# A nanobody against a clostridial HTH domain

The target is an HTH (helix-turn-helix) domain-containing protein from Clostridium, and the sequence used here may be just one domain of it. The binding site combines helical surface with loops near both ends of the chain and a little strand.

Target sequence: MALTFTKRKEEIYNFIVEYRDEYGFPPSVREIGDKVNIKSTSTVHQHLHSLERLGYIKIFKAVPRGIQVLERPKDK

Starting nanobody sequence: QVQLVESGGGLVQAEGSLRLSCLVSGDYGEGYILGWYRQAPGKQREFVARIFSTGTTSYADSVRGRFTISKDNSKKTLYLQMGSLQPEDTAVYYCRLISSRSYWGQGTQVTVSS

The predicted pose of the binder on its target:
């Protein structure tokens, strides 16, 4: 199934990058939701998993703030 | 089909300046991020700069203050203005489009002589 890189996903990715650059670590899921005005934590998780499947982040399960921005090609 | 074509690379003296261009063709949707990456011989490709559809920018620490990323939406062109160039900036520079797929250009060589 095709995954779409929506304006919402761009907004979330932008916030993750800006937050990391400012504070030295990634934001929490709650902070992401607050920033982009998404109340549902499950909806934020859905966007994050989509970004992971698209290859733009890595999510580390059971790790607080467990989001890493991926900067290299996964596939050529 | 999306295509990215870099240009503007070449040989330049240390402390010199160079402007890279990347022409982006095709349809890639509303959400996207454009960026520049570089790869020196024997090293991994590394992030240099990115620009979001809103115009917000982000830079690697090694280039902050020396490089400026910009875009011209009417010309579908991404730019990298490189100043205060040093030999360690020598690399193949790639432009990248982040959308529903990740697209890469073929790269343009930048060589900075001491």
């Amino acid at each position: 199934m095709a995954l779409t890189f929506t304006k919402r996903k761009e907004e979330i990715y932008n916030f993750i990058v800006e937050y990391r650059d400012e504070y030295g670590f990634p934001p929490s899921v709650r902070e992401i939701g607050d920033k982009v005005n998404i109340k549902s934590t499950s909806t934020v998780h859905q966007h994050l998993h989509s970004l992971e499947r698209l290859g733009y982040i890595k999510i580390f399960k059971a790790v607080p703030r467990g989001i890493q921005v991926l900067e290299r090609p996964k596939d050529k | 089909q999306v295509q990215l074509v870099e240009s503007g690379g070449g040989l330049v003296q240390a402390e010199g300046s160079l402007r890279l261009s990347c022409l982006v063709s095709g349809d890639y949707g509303e959400g996207y991020i454009l960026g520049w990456y570089r790869q020196a011989p024997g090293k991994q490709r590394e992030f240099v700069a990115r620009i979001f559809s809103t115009g917000t920018t982000s830079y690697a620490d090694s280039v902050r203050g020396r490089f400026t990323i910009s875009k011209d939406n009417s010309k579908k062109t991404l730019y990298l203005q490189m100043g205060s160039l040093q030999p360690e900036d020598t690399a193949v520079y790639y432009c990248r489009l982040i959308s529903s797929r990740s697209y890469w250009g073929q790269g343009t060589q930048v060589t900075v002589s001491s």

Residues are numbered sequentially along each chain, without an antibody numbering scheme. All structures and outcomes below are a model's predictions, plausible but untested by experiment.

At the outset, the nanobody's CDR1 lies against target F5, K7, E10 and Y13. CDR2 follows the target helix from K7 to D21, CDR3 meets target F5 and Y56, and framework residues reach target E71, R72 and P73. Each round mutates the best design so far, called the template, and is judged against it. Mutations always refer to the nanobody.

## The CDR loops around target F5 and Y56

Round 1 combines G31P, T54S and S100L, and predicted affinity falls sharply. The model cannot place the variant reliably on the target. In the template, nanobody G31 and T54 only graze the region around target K7 and E10, while S100 forms a hydrogen bond to the backbone of target F5. Leucine has no hydroxyl for that bond, and proline restricts a backbone that glycine leaves flexible. Either could matter, but the effects cannot be separated.

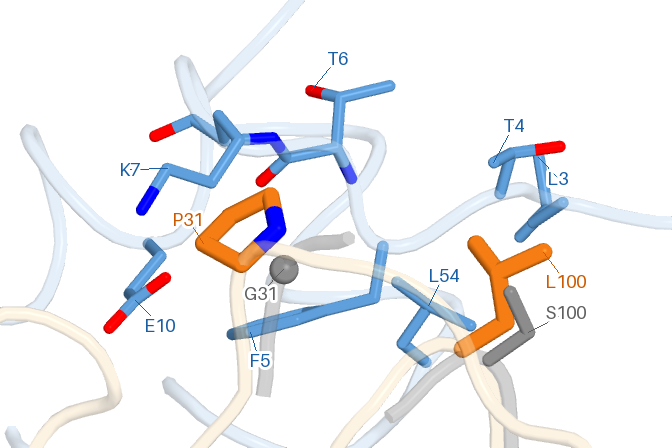
S100L and G31P overlaid on the template's pose near target F5, T6, K7 and E10, with old side chains in gray, new ones in orange and target residues in blue. The close-ups each come from a single predicted structure, whose polar contacts are dashed; the text counts only contacts that most of the models share.

Round 2 pairs R50A with I98L and is predicted to be very harmful. No dependable binding mode emerges. Nanobody R50, in CDR2, normally rests against target V17 and forms a salt bridge with target E71, although it also lies near the like charge of target R20. Alanine removes the favorable contacts along with the possible repulsion. In CDR3, leucine changes the branching of a side chain fitted against target F5 and Y56, so it may contribute too.

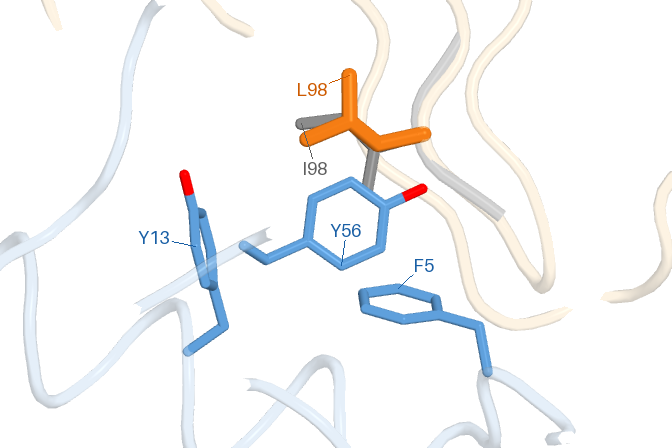
I98L superimposed on the template's pose, beside target F5, Y13 and Y56.

With Y32F, I33K and I98L, the round 3 variant is far less likely to bind, by the model. Its position on the target is uncertain. In the template's CDR1, the backbone of Y32 hydrogen-bonds to target E10, and I33 nestles against target F5 and Y13. Putting a charged lysine against those aromatic rings is a plausible cause, though the other mutations may share the blame.

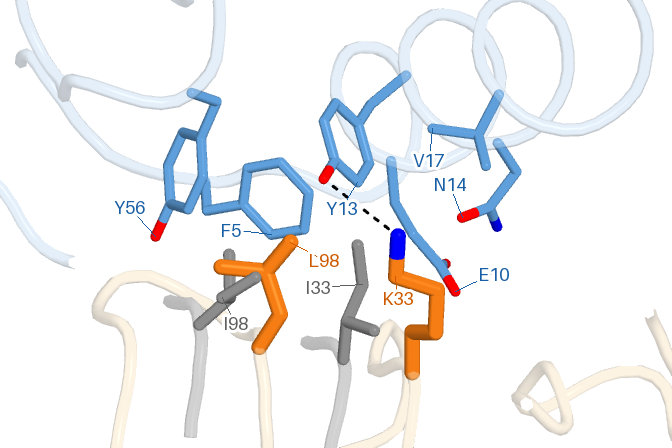
I33K and I98L among target F5, E10, Y13 and Y56.

Round 4 introduces I98L with S99R, and predicted affinity is much lower. The complex is again poorly defined. Nanobody S99 bonds to target Y56 through its backbone, which arginine could do in principle, but the larger side chain may displace the loop. I98L is common to rounds 2 to 4, which makes it suspect, although it never appears alone.

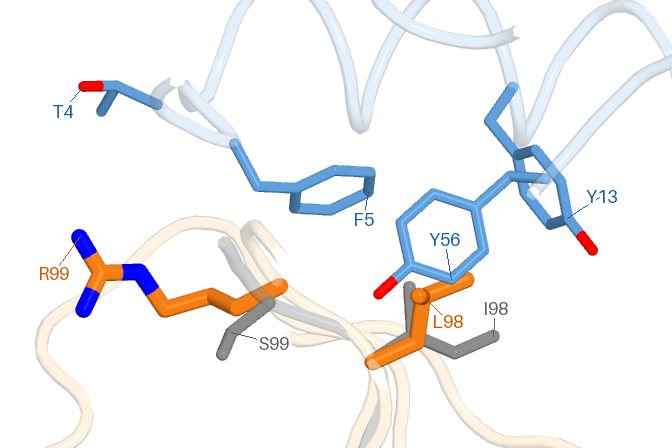
I98L and S99R laid over the template's pose, with target T4, F5, Y13 and Y56.

In round 5, S99F and R101I bring a steep fall in predicted affinity. The model finds no convincing arrangement for the pair of proteins. Both original CDR3 residues hydrogen-bond to target Y56 through their backbones, so no side-chain bond is directly removed. Bulky or branched hydrophobic replacements may instead disturb the loop shape that presents those backbone groups. The starting design remains the template.

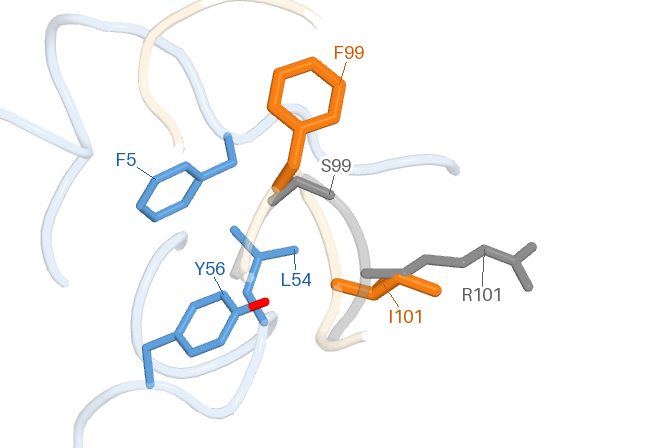
R101I and S99F set on the template's pose, near target F5, L54 and Y56.

Round 6 makes the single mutation G31A, and predicted affinity rises. Where glycine only brushes the target, alanine sits against target F5, T6 and K7. Neighboring nanobody E30 also exchanges its side-on contact with target K7 for a backbone hydrogen bond. The added methyl group probably fills a small gap and may steady CDR1, without the constraints of the proline in round 1. G31A is carried forward.

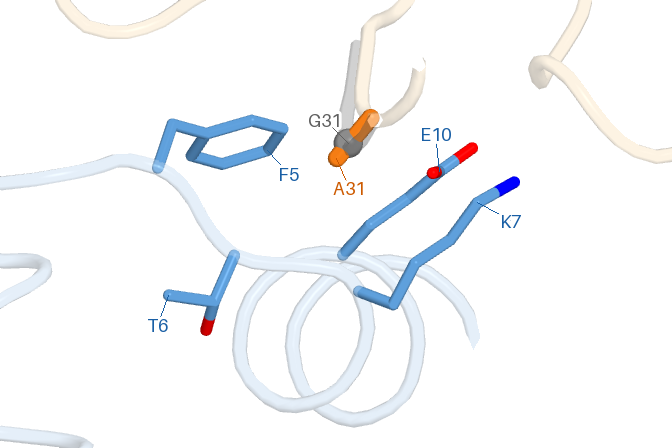
G31A next to target F5, T6, K7 and E10.

## CDR2 and CDR3 along the target helix

Round 7 brings together T56K, S58N and I98Y, and predicted affinity is much higher. Nanobody Y98 lies against target Y13 and Y56, whereas isoleucine met F5 and Y56. Nanobody N58 keeps serine's hydrogen bond to target D21 and adds contact with target V17. Nanobody K56, like the threonine before it, only skims target N14 and E18.

Nearby, nanobody R50 leaves target V17 and gains a hydrogen bond to target Y13, while nanobody R96 settles against target Y56. Fuller coverage of the target's tyrosines and the longer reach of asparagine are both reasonable explanations, but no mutation can be credited individually. All three enter the template.

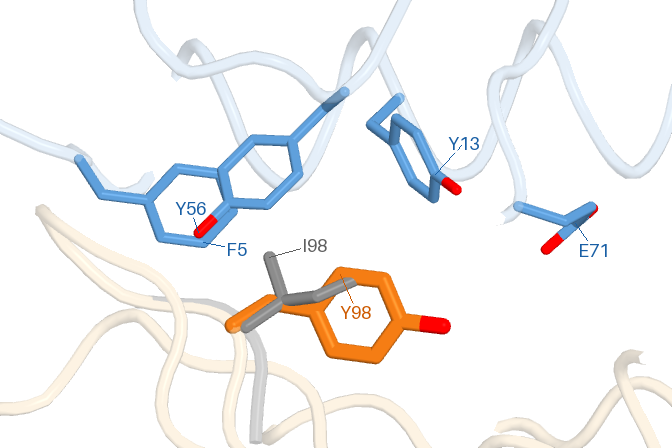
I98Y with target F5, Y13, Y56 and E71.

S53N, alone in round 8, is predicted to be strongly harmful. The variant has no well-supported placement. In the template, this CDR2 serine hydrogen-bonds to target E10 through both side chain and backbone. Asparagine can also form hydrogen bonds, so polarity alone seems insufficient. Its larger amide probably does not fit where the short hydroxyl sits.

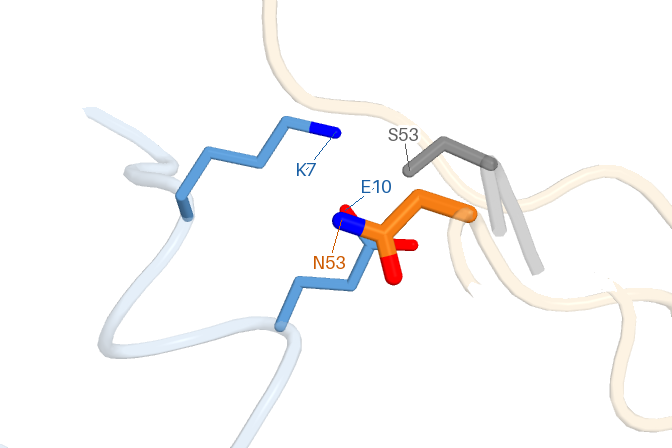
S53N overlaid on the template's pose beside target K7 and E10.

Round 9 combines Y98M and S102T in CDR3 and is predicted to be helpful. Methionine retains contact with target Y13 and Y56, and threonine, like the serine it replaces, is only marginally in touch with target Y56. The bond from nanobody R50 to target Y13 disappears, as does the close contact of nanobody R96 with target Y56, so the contacts do not explain the gain. Flexible methionine may fit the rings more comfortably, or threonine may help shape the loop. Both mutations are kept.

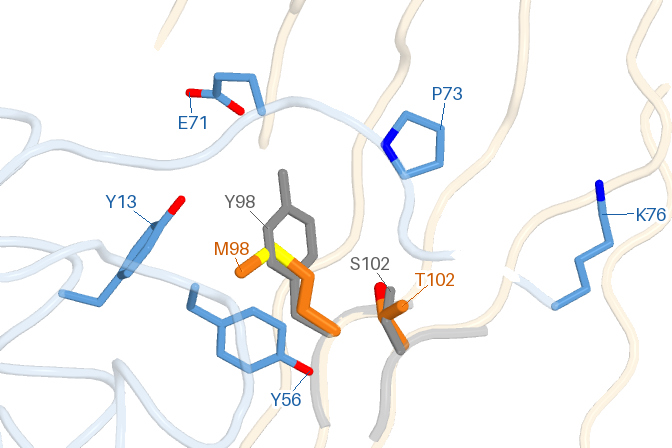
Y98M and S102T, with target Y13, Y56, E71 and P73.

## CDR1 and CDR2 around target E10 and Y13

For round 10, with F52L, K56T and S100L, predicted affinity drops a long way. The model cannot settle on a binding geometry. Nanobody F52 covers target E10, Y13, N14 and V17, a stretch of helix that leucine would probably cover less fully. S100L again removes the hydroxyl that bonds to the backbone of target F5. K56T restores the starting residue at a peripheral position and seems the least likely cause.

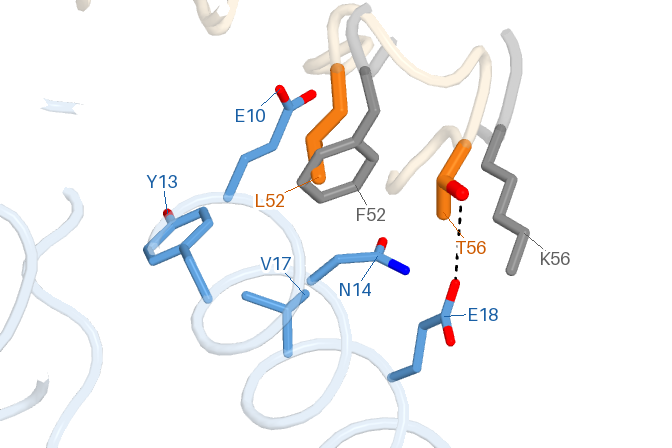
F52L and K56T along target E10, Y13, N14, V17 and E18.

Y32F and S53F make the round 11 variant much less likely to bind, according to the model. No trustworthy complex results. In the current template, the side chain of nanobody S53 hydrogen-bonds to both target K7 and E10. Phenylalanine offers these charged residues a large ring with no polar group, which fits the crowding inferred in round 8. A contribution from Y32F cannot be excluded.

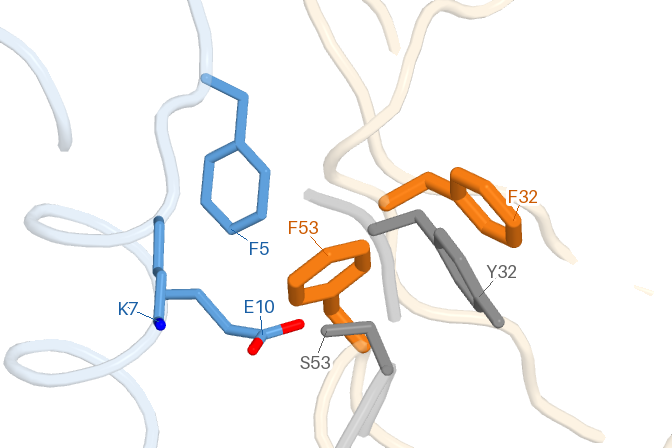
S53F and Y32F near target F5, K7 and E10.

Round 12 tests S53H by itself, and predicted affinity is far lower. The binding mode is once more unresolved. Histidine can donate and accept hydrogen bonds, yet it does not substitute for serine against target K7 and E10. Since an amide and a polar ring each fare badly as single mutations, limited space is the simplest inference.

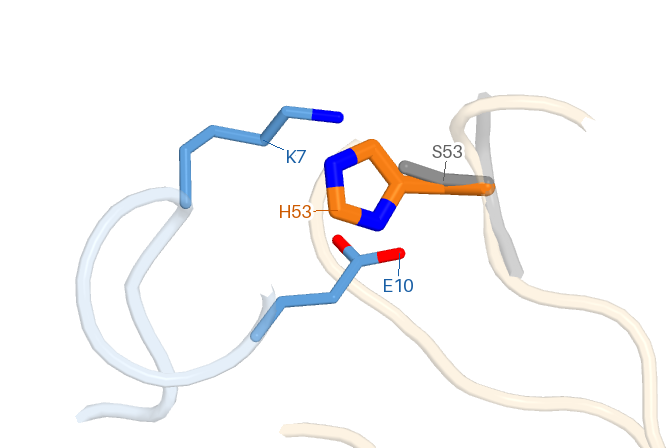
S53H superimposed on the template's pose, with target K7 and E10.

In round 13, the CDR2 pair R50I and F52N is predicted to do severe harm. The model gives no firm orientation for this variant. Isoleucine cannot reproduce the salt bridge from nanobody R50 to target E71, and asparagine replaces the broad ring of F52 with a small polar group. Both original residues also lean on target Y13. As in round 2, removing the charge near target R20 does not make up for whatever is lost.

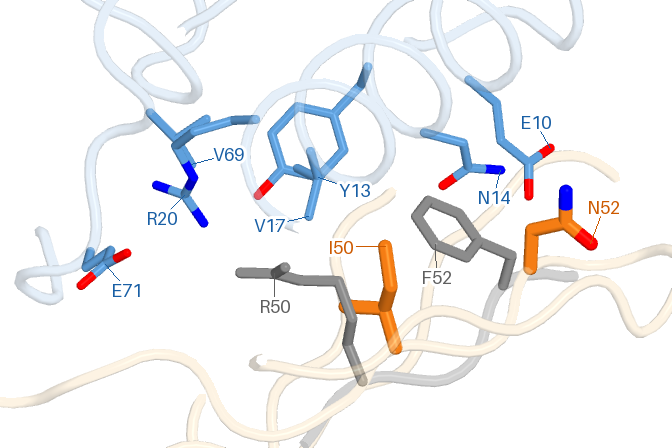
R50I and F52N among target Y13, N14, V17, R20 and E71.

Round 14 joins Y32F to F52V, and predicted affinity falls. Here the complex stays defined enough to inspect. Nanobody V52 still meets target E10 and N14 but no longer covers Y13 or V17, and nanobody R50 picks up contact with target V17. Nanobody F32 loses the backbone hydrogen bond to target E10 and makes only glancing contact. Because phenylalanine has the same backbone as tyrosine, this suggests a shift of CDR1. Either loss could account for the decline.

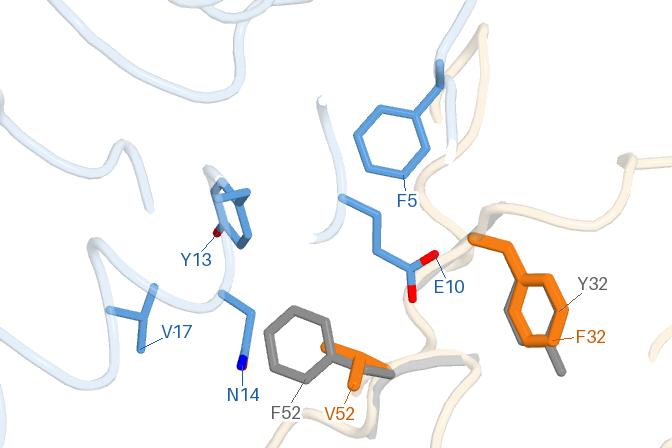
F52V and Y32F facing target F5, E10, Y13, N14 and V17.

Round 15 applies Y32Q, I33W and R96L, and predicted affinity falls heavily. The variant cannot be positioned with any assurance. Tryptophan may be too large for the space that nanobody I33 fills against target F5 and Y13, and glutamine may alter the loop that bonds to target E10. Nanobody R96 has only slight contact with target Y56 and L70, so any effect there may be indirect.

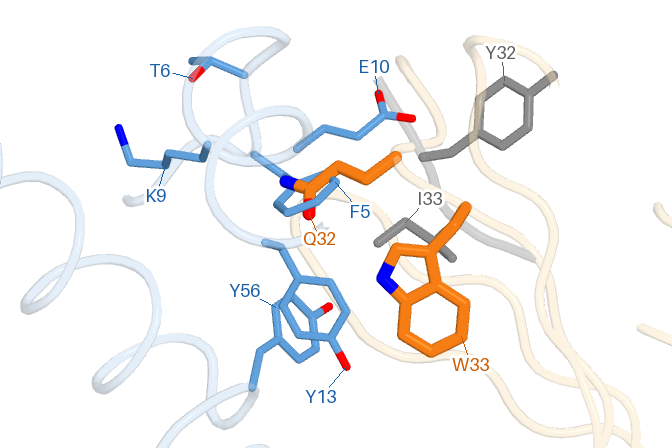
I33W and Y32Q laid onto the template's pose, near target F5, E10 and Y13.

The single mutation S53G in round 16 is predicted to be harmful. Glycine keeps the backbone hydrogen bond to target E10 but loses the side-chain bonds to target K7 and E10. The penalty is milder than with asparagine or histidine. Together, these variants suggest that a small residue preserves the fit, while serine's hydroxyl adds to predicted affinity.

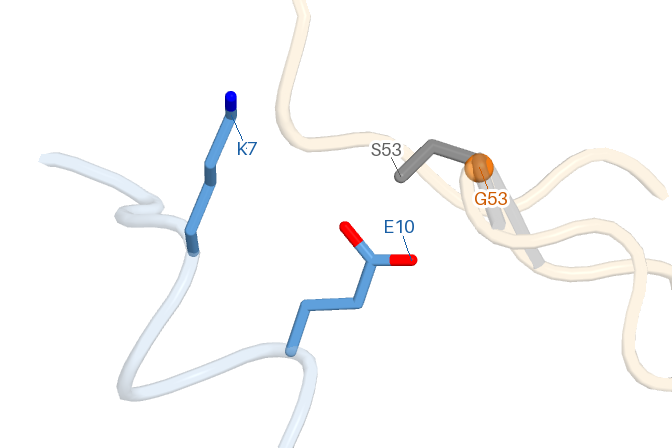
S53G beside target K7 and E10.

## The interface as a whole

The best design is the one from round 9, carrying G31A, T56K, S58N, I98M and S102T relative to the start. Its predicted affinity is much higher than the starting nanobody's, and its interface is modelled with confidence.

Final sequence: QVQLVESGGGLVQAEGSLRLSCLVSGDYGEAYILGWYRQAPGKQREFVARIFSTGKTNYADSVRGRFTISKDNSKKTLYLQMGSLQPEDTAVYYCRLMSSRTYWGQGTQVTVSS

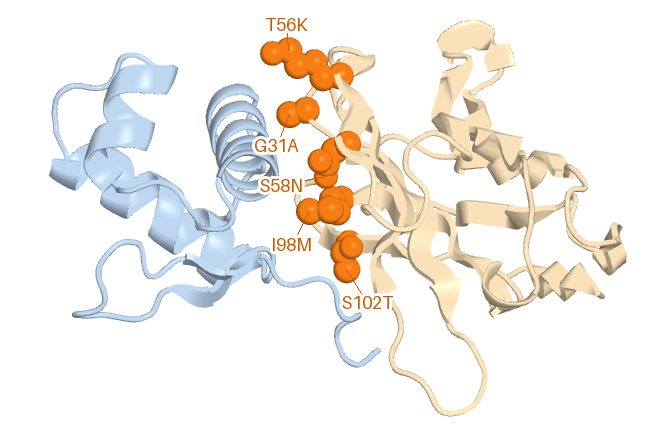
The final complex, with the target in pale blue, the nanobody in pale orange and the side chains that differ from the start as orange spheres.

The predictions favor a binder that covers target F5, Y13 and Y56 with well-fitted nonpolar side chains. In this nanobody, that means alanine at 31, isoleucine at 33, phenylalanine at 52, and methionine or tyrosine at 98. The evidence for alanine comes from a single mutation, while the other preferences are inferred from combinations.

Around these contacts, the model favors precise polar partners. The clearest is nanobody S53, whose small hydroxyl serves target K7 and E10. Nanobody R50 pairs with target E71, N58 with target D21, and S100 with the backbone of target F5. The backbones of nanobody Y32, S99 and R101 bond to target E10 and Y56, so loop shape probably matters as well. Framework residues Y37, Q44, R45, F47 and W104 meet target E71 to P73, but no round tests them.

The predictions argue most directly against enlarging nanobody position 53 or removing its hydroxyl. With less certainty, they also discourage proline at 31, replacing Y32, charge or great bulk at 33, losing the arginine at 50, smaller residues at 52, leucine at 98, and bulky or hydrophobic substitutions from 99 to 101.